A tyrosine on one of the target's helices sat in the middle of this binding site, offering both an aromatic face and a hydroxyl group. The target was a MarR family winged helix-turn-helix transcriptional regulator from Clostridiaceae, possibly a single domain of it, and the binder was a 64-residue minibinder. Every structure and every verdict on binding below came from prediction, with nothing measured.

Target sequence: MEFSMGRNLSFIYRSYHKYMNKVLKDLNVCAGEFPILLALSKREGLGQNELSRVVRMNKSLVSRHIQTLSSKGFINIEQKKESNNKNILSLSSDGKKLIPKIITAKNNWEEEVLKDFTTKEKECFFNMLNKLVDISYNIVQNNT

Starting binder: SNKFTIEDLEVLIGILQVMIAIFDAIFENGNDDDIDDELQEQASFAYVLYEDYLEEYEEKKKQQ

Folding the sequences together gives this model.
Amino acid sequence: MEFSMGRNLSFIYRSYHKYMNKVLKDLNVCAGEFPILLALSKREGLGQNELSRVVRMNKSLVSRHIQTLSSKGFINIEQKKESNNKNILSLSSDGKKLIPKIITAKNNWEEEVLKDFTTKEKECFFNMLNKLVDISYNIVQNNT
Amino acid sequence: SNKFTIEDLEVLIGILQVMIAIFDAIFENGNDDDIDDELQEQASFAYVLYEDYLEEYEEKKKQQ
């Protein structure tokens, strides 16, 4: 196994994603459905094309997840006929009940990952990352 | 009300920024029609969480 900063950060992210998938499965939620549910919790009444842009998934993939979420009773699909945008999407009552459970699971992972670091260590990590950004930018500017 | 400090959010945001940059590079170099569903779902998870953390971070910065 080759060790690098990018590989280590990718491992942390994939571990987070895997953890959430396990928790979401117990809630009858697939991993691809989570971004849709979170987006709708922030803004009700999204059109399907707008949702696709917000969650950055193509329209066919979003359409499949929307149908699955609707069949599970987690979202409402309201059909509106104007300029061919047919669907307006919102969380159902049951979908809204999922949001606190999803947020709790997210917060549990975050708390567990961060609990053994001091405030100073977190500040140091962020400052070092920003310094590397500045150095990288200066390298590009000086060589162009 | 808010559970995480500015410093907590900075760590989480930093991790997601790196992953978003990697996903952006993959999608920019690939054909959109050929991008795997699972890869899109993994990237979407990062984008949506990043926006959520950034919103909370900006709110906390205003209160400082």
């Amino acid at each position: 196994m080759e060790f690098s900063m990018g590989r280590n950060l990718s491992f942390i992210y994939r571990s987070y994603h895997k953890y959430m998938n396990k928790v979401l499965k117990d809630l009858n939620v697939c991993a691809g459905e989570f971004p849709i549910l979170l987006a709708l919790s922030k803004r009700e009444g999204l059109g399907q094309n707008e949702l696709s842009r917000v969650v950055r998934m193509n329209k066919s993939l979003v359409s499949r997840h929307i149908q699955t979420l609707s069949s599970k009773g987690f979202i409402n699909i309201e059909q509106k006929k104007e300029s061919n945008n047919k669907n307006i999407l919102s969380l159902s009552s049951d979908g809204k009940k999922l949001i606190p459970k999803i947020i709790t699971a997210k917060n549990n992972w975050e708390e567990e990952v961060l609990k053994d670091f001091t405030t100073k260590e977190k500040e140091c990590f962020f400052n070092m990352l920003n310094k590397l950004v500045d150095i990288s930018y200066n390298i590009v500017q000086n060589n162009t | 009300s808010n559970k995480f400090t500015i410093e907590d959010l900075e760590v989480l945001i930093g991790i997601l920024q790196v992953m978003i940059a990697i996903f952006d590079a993959i999608f920019e170099n690939g054909n959109d029609d050929d991008i795997d569903d699972e890869l899109q779902e993994q990237a979407s998870f990062a984008y949506v969480l990043y926006e959520d953390y950034l919103e909370e971070y900006e709110e906390k910065k205003k209160q400082q």

That tyrosine, Tyr13, was met by both of the binder's helices. The first helix also ran along the target's Leu9, Leu114 and Phe126, while the second covered Tyr16, Phe34 and Pro35 and reached a rim of positively charged residues. Each round mutated the working design, the best binder so far, and was judged against it.

Round 1 made E41K/Y47V, which was predicted to impair binding severely. The binder's Glu41 had hydrogen-bonded to the target's His65, and its Tyr47 had rested against the target's Arg56. The variant could not be placed reliably, so its contacts were unknown. A charge reversal near the basic rim and a β-branched valine within a helix were both plausible costs.

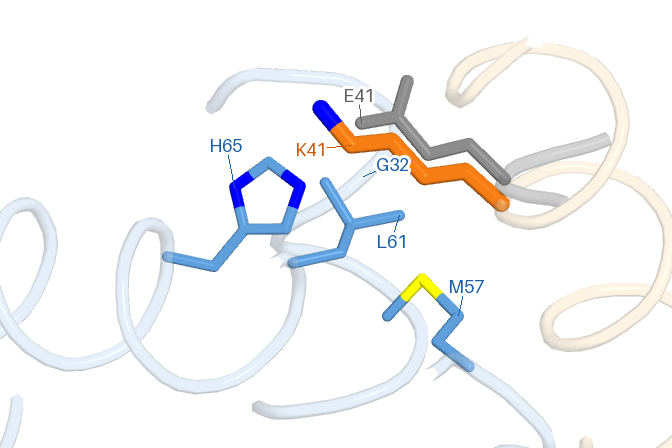
E41K laid onto the earlier pose near the target's Gly32, Leu61 and His65, with the old side chain gray, the new one orange and target residues blue. These views use one predicted model apiece and draw its polar contacts as dashes; some don't hold up in repeat predictions, and the text doesn't count them.

In round 2, M19F/E41R/Y47F was predicted to impair binding. The binder's Arg41 kept the hydrogen bond to the target's His65 and reached Leu61. Its Phe47 stayed against the target's Arg56, and its Phe19 added a contact with Leu9. The contacts did not explain the decline, though positive charge at position 41 was again a suspect.

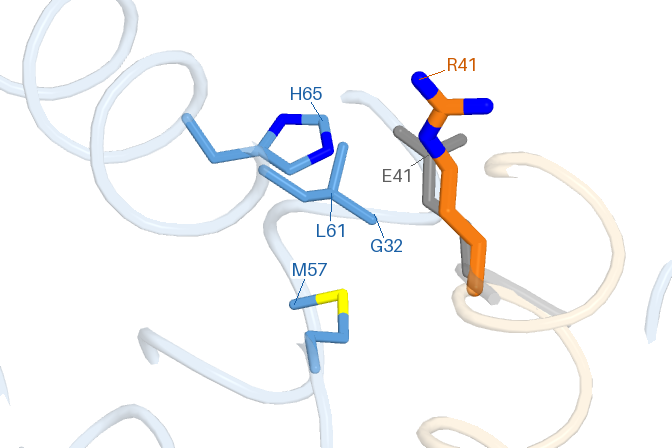
E41R beside the target's Gly32, Met57, Leu61 and His65.

Round 3 brought L12D/E41Q/L49R and a large predicted loss of binding, with no dependable complex. The binder's Leu12 had lain against the target's Glu110 and Leu114, and its Leu49 against Tyr16, Phe34 and Lys106. Each replacement would put a charge on partly greasy surface beside a like charge, probably a harsher change than neutralizing the binder's Glu41.

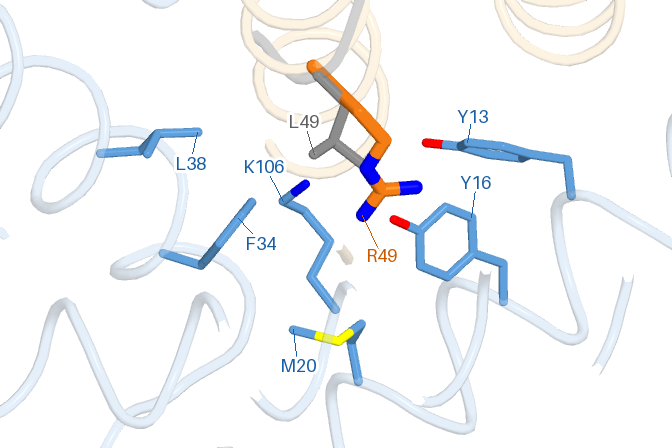
L49R laid onto the earlier pose near the target's Tyr16, Phe34 and Lys106.

S44A/F45G/V48F, in round 4, was also predicted to impair binding greatly. The binder's Phe45 had nestled among the target's Tyr13, Tyr16, His17, Met20 and Phe34. Glycine removed that ring, alanine removed a hydrogen bond to the backbone of the target's Val55, and phenylalanine may have crowded the space by Pro35 and Leu38. No trustworthy placement emerged to test these ideas.

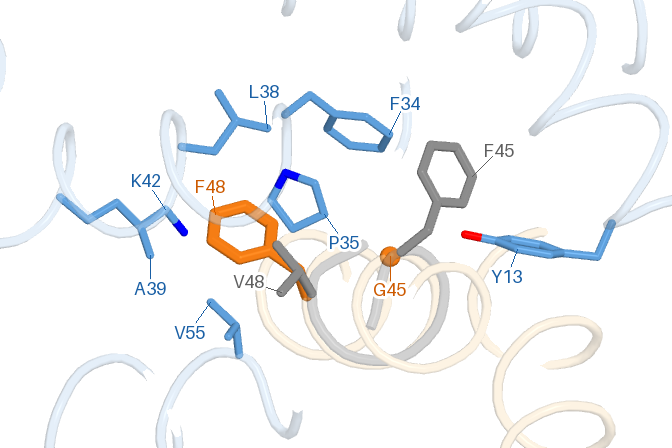
V48F and F45G with the target's Phe34, Pro35, Leu38 and Val55.

Round 5 tried E7A/A46P/Y53L, and predicted binding fell sharply, leaving the pose uncertain. Removing the binder's Glu7 should have eased repulsion from the target's Glu123. However, proline could distort the second helix where the binder's Ala46 backbone bonded to the target's Tyr13, and leucine lacked the hydroxyl that had linked the binder's Tyr53 to the target's Tyr16 and Glu110.

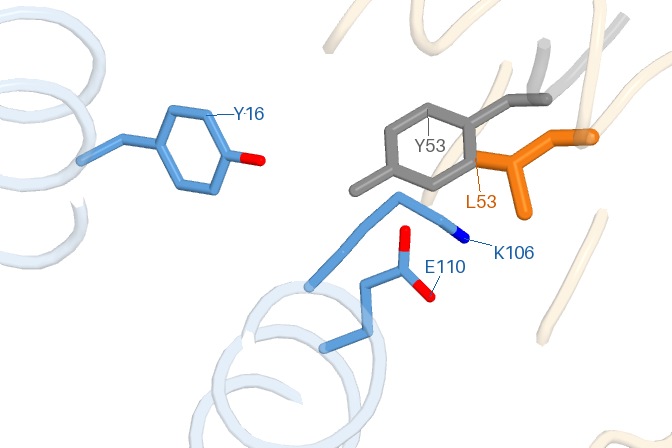
Y53L near the target's Tyr16, Lys106 and Glu110.

For round 6, I22H/S44A was predicted to impair binding heavily, and the docking became unreliable. The binder's Ser44 had bonded to the backbone of the target's Val55, whereas its Ile22 had no steady partner on the target. A polar histidine might have unsettled the binder's own packing, but the two mutations could not be separated here.

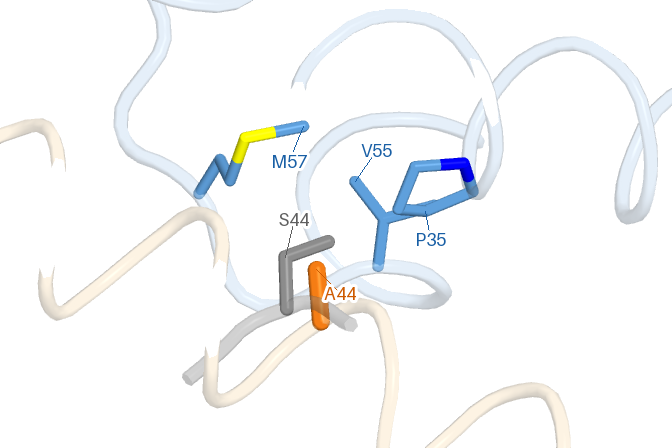
S44A beside the target's Pro35, Val55 and Met57.

Round 7 introduced I15V/D24P, which was predicted to impair binding. The binder's Val15, like the isoleucine before it, only grazed the target. Its Pro24 gave up the salt bridge that aspartate had made with the target's Arg56, although the binder's Tyr47 gained a hydrogen bond to that arginine. The lost charge pair or proline's strain on the helix could account for the result.

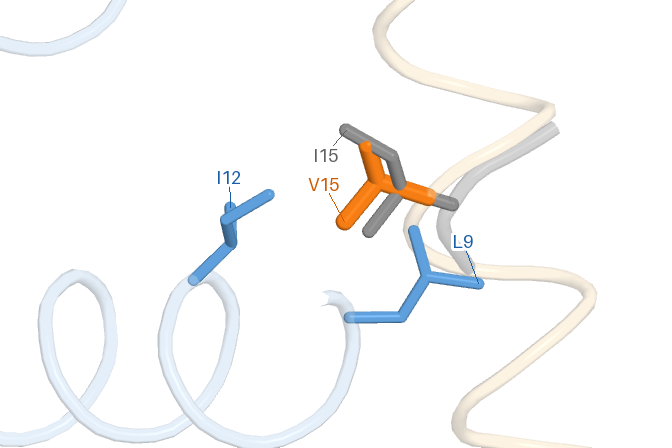
I15V near the target's Leu9 and Ile12.

With L12R/L49M in round 8, the prediction was for much weaker binding and no settled pose. Arginine at binder position 12 might have paired with the target's Glu110, but it also brought charge to Leu114. Methionine at position 49 stayed hydrophobic, yet its flexible chain may have fitted the target's Tyr16 and Phe34 less snugly.

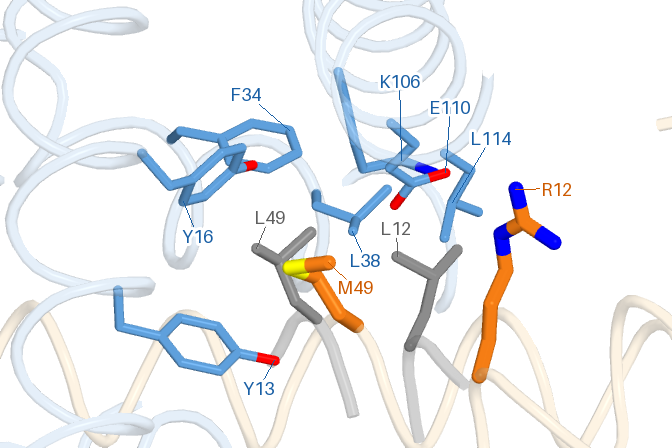
L49M and L12R with the target's Tyr16, Phe34, Glu110 and Leu114.

Round 9 combined S44A/F45G/Y53F and was predicted to impair binding. The binder's Gly45 merely brushed the pocket its ring had filled. Its Ala44 lost the bond to the target's Val55, and its Phe53 lost those to Tyr16 and Glu110. The salt bridge from the binder's Lys3 to the target's Glu111 also went, and new contacts elsewhere did not make up the difference. Since S44A/F45G could still be placed here, V48F had probably added to the damage in round 4.

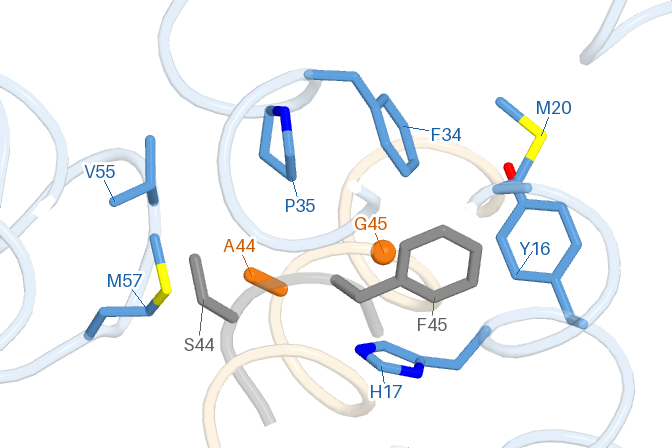
F45G and S44A with the target's Tyr16, Phe34, Pro35 and Val55.

L12Y/M19S, in round 10, left predicted binding about the same. The binder's Tyr12 preserved the contacts with the target's Glu110 and Leu114 and added a hydrogen bond to the Glu110 backbone. Its Ser19 bonded to the target's Tyr13 but no longer touched Ser10. The binder's Leu16 and Val18 lost contacts while other residues gained some, so the changes may have cancelled. The starting binder remained the working design.

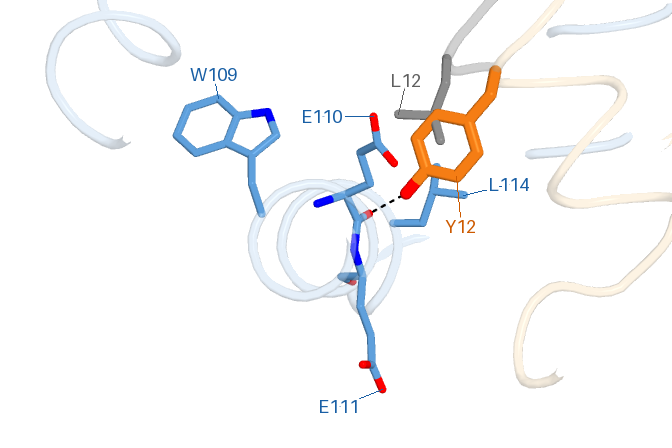
L12Y beside the target's Trp109, Glu110, Glu111 and Leu114.

Round 11 tested E10A/S44N, which was predicted to impair binding drastically, with no credible pose. Alanine shortened the binder side chain that had lain on the target's Phe126. Asparagine could still form hydrogen bonds, but it may have been too large for the gap between the target's Pro35 and Met57.

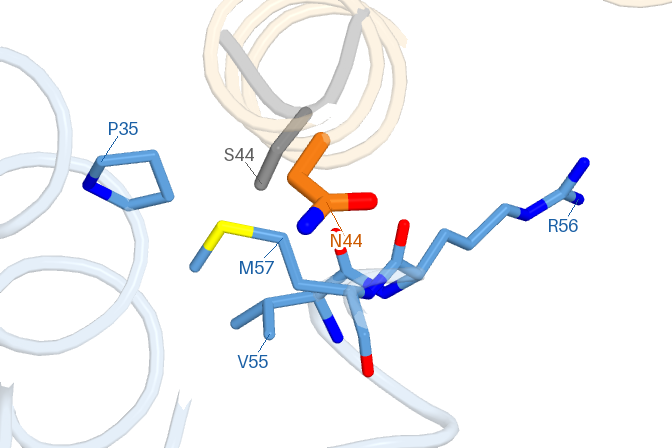
S44N laid onto the earlier pose near the target's Pro35, Val55 and Met57.

In round 12, F4Y/L49F produced a steep drop in predicted binding. The binder's Phe4, in a loop before the first helix, had covered the target's Asn107, Glu110, Glu111 and Leu114, while its Leu49 had sat against Tyr16 and Phe34. Both replacements were larger, so crowding was a reasonable guess, though the complex was too uncertain to confirm it.

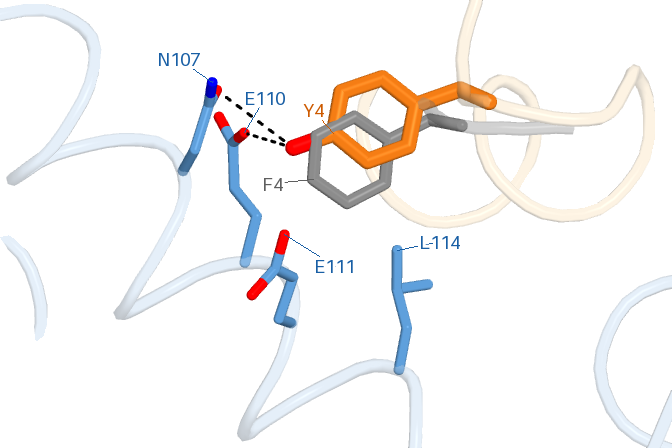
F4Y near the target's Asn107, Glu110, Glu111 and Leu114.

Round 13 made E10Y/Y53H, and binding was predicted to be greatly impaired. Tyrosine at binder position 10 might have stacked on the target's Phe126, but no reliable structure emerged. Histidine at position 53 was shorter than tyrosine and probably could not reach the target's Tyr16 and Glu110 in the same way.

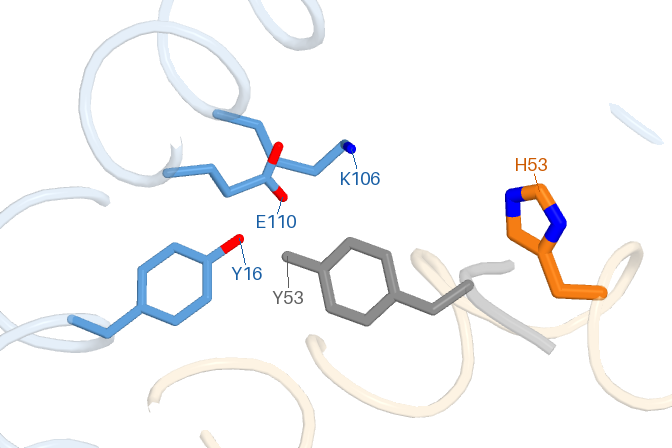
Y53H laid onto the earlier pose near the target's Tyr16, Lys106 and Glu110.

V11I/F45H/A46V followed in round 14 and was predicted to impair binding badly, leaving placement in doubt. Histidine kept a ring at binder position 45 but made it smaller and more polar in a largely hydrophobic pocket. The other mutations added bulk where the binder's Val11 met the target's Leu114 and where its Ala46 lay close to Tyr13.

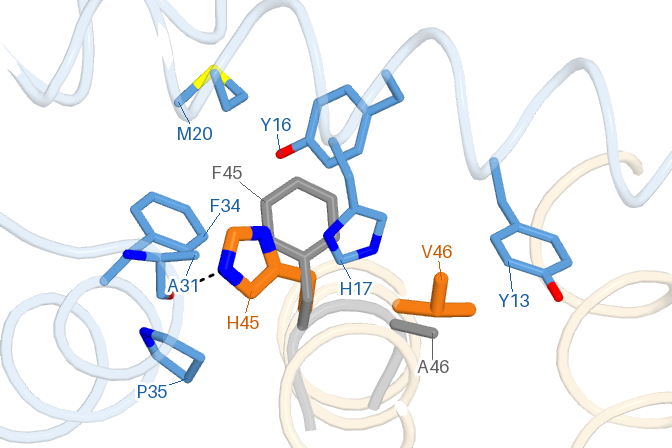
F45H and A46V with the target's Tyr13, Tyr16, Met20 and Phe34.

Round 15 applied E41L/Q42R/F45N, for a major predicted loss of binding and no clear pose. Leucine could not keep the hydrogen bond to the target's His65, arginine put a long, charged chain beside His17, and asparagine offered a small amide to the aromatic pocket. Any of these could have contributed.

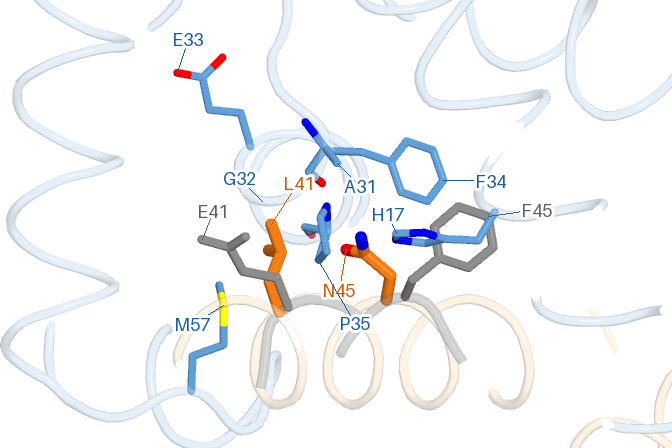
F45N and E41L laid onto the earlier pose near the target's His17, Gly32, Phe34 and Pro35.

In round 16, G14P/Q40R/L49F was predicted to impair binding profoundly, again without a dependable structure. Proline threatened the binder's first helix, and arginine replaced a glutamine that had bonded to the backbone of the target's Asn58. L49F had also appeared in round 12, which strengthened the suspicion of crowding without isolating it.

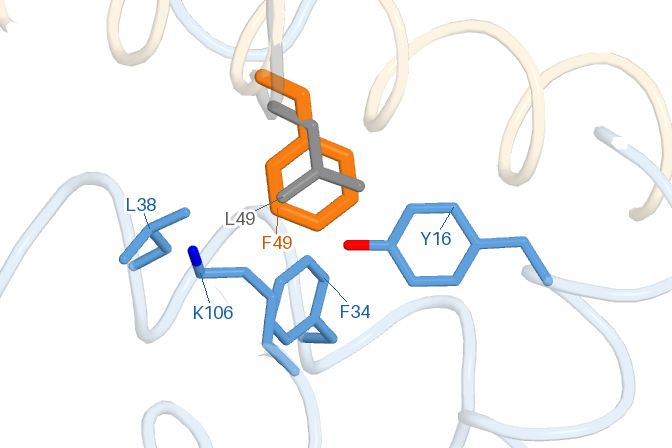
L49F laid onto the earlier pose near the target's Tyr16, Phe34, Leu38 and Lys106.

Round 17 made M19Q/E56Q, which was predicted to improve binding. The binder's Gln19 still lay against the target's Tyr13 and now hydrogen-bonded to Ser10. Glutamine plausibly suited this spot by pairing a methionine-like length with a polar tip, which neither phenylalanine nor serine had offered. The binder's Gln56 only skimmed the target's Lys106. The binder's Ile15 gained contact with the target's Tyr13 and its Val11 with Phe126, while its Lys3 and Phe4 lost some contact. Neither mutation could take sole credit, and both entered the working design.

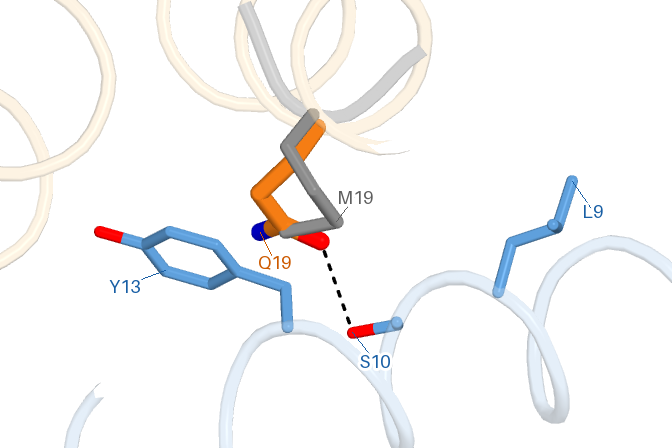
M19Q beside the target's Leu9, Ser10 and Tyr13.

In round 18, I20V/F27Y/Q42E was predicted to improve binding over that new working design. The binder's Glu42 kept its backbone hydrogen bond to the target's Tyr13 and its contact with His17, and now also leaned on Tyr13. Its negative charge may have suited the nearby target Arg14, although no salt bridge appeared. The binder's Tyr27 lightly touched the target's Arg56, and its Val20 had no steady target contact. Elsewhere, the binder's Asp24 regained its salt bridge to the target's Arg56. All three mutations were carried forward, their separate effects unknown.

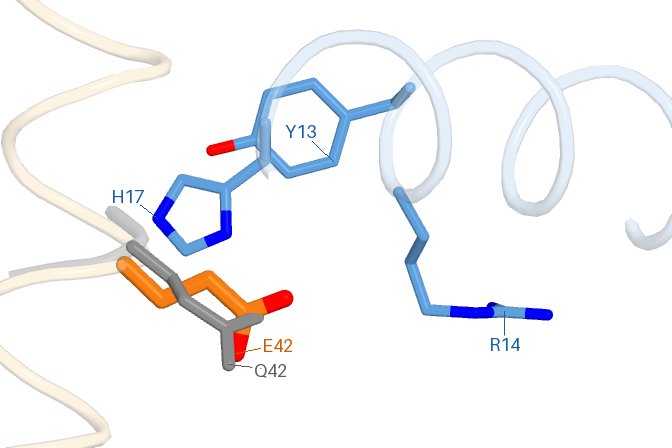
Q42E near the target's Tyr13, Arg14 and His17.

Round 19 added G30N/S44A, with essentially no change in predicted binding. The binder's Asn30, in a loop, made no steady contact with the target. Its Ala44 traded the hydrogen bond to the target's Val55 for nonpolar contact, while its Tyr27 gained a bond to the backbone of the target's Arg56. Alanine thus seemed tolerable here, hinting that I22H had been the greater problem in round 6, though the backgrounds differed. The working design stayed as it was.

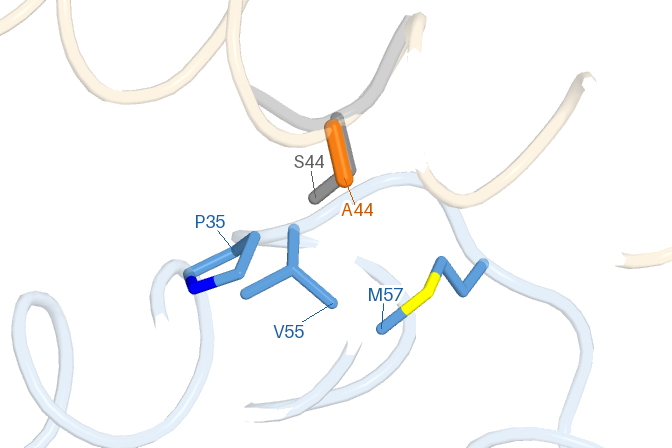
S44A with the target's Pro35, Val55 and Met57.

The best design overall was the one from round 18, carrying M19Q/I20V/F27Y/Q42E/E56Q. It was predicted to bind far better than the starting binder, with a confidently modelled interface.

Final binder: SNKFTIEDLEVLIGILQVQVAIFDAIYENGNDDDIDDELQEEASFAYVLYEDYLEQYEEKKKQQ

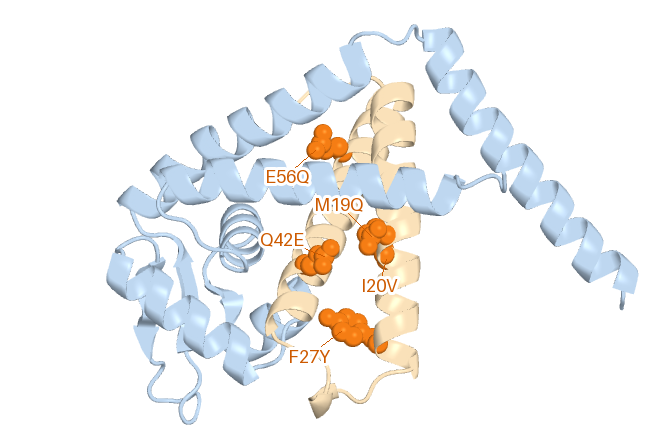
The final complex, with the target pale blue, the binder pale orange and the side chains that differ from the start as orange spheres.

The predictions favored a conserved hydrophobic core with adjustments around the target's Tyr13, although mutations always came in groups, so each preference was an inference. On the binder's second helix, that meant phenylalanine at 45 for the aromatic pocket, valine at 48 and leucine at 49 beside it, small residues at 44 and 46, and tyrosine at 53 to bridge the target's Tyr16 and Glu110. The binder's Phe4, Val11 and an uncharged leucine or tyrosine at 12 covered the target's Leu114.

Around that core, the favored binder had glutamine at 19 for the target's Ser10 and glutamate at 42 beside Tyr13 and His17. It kept Gln40 and Glu41 for hydrogen bonds, and its acidic Asp8, Asp24, Asp37, Asp52 and Glu55 faced the target's lysines and arginines. The predictions argued against helical prolines, charge at binder positions 12 or 49, positive residues at 40 to 42, extra bulk at 44, 48 or 49, and anything smaller or more polar in place of the binder's Phe45.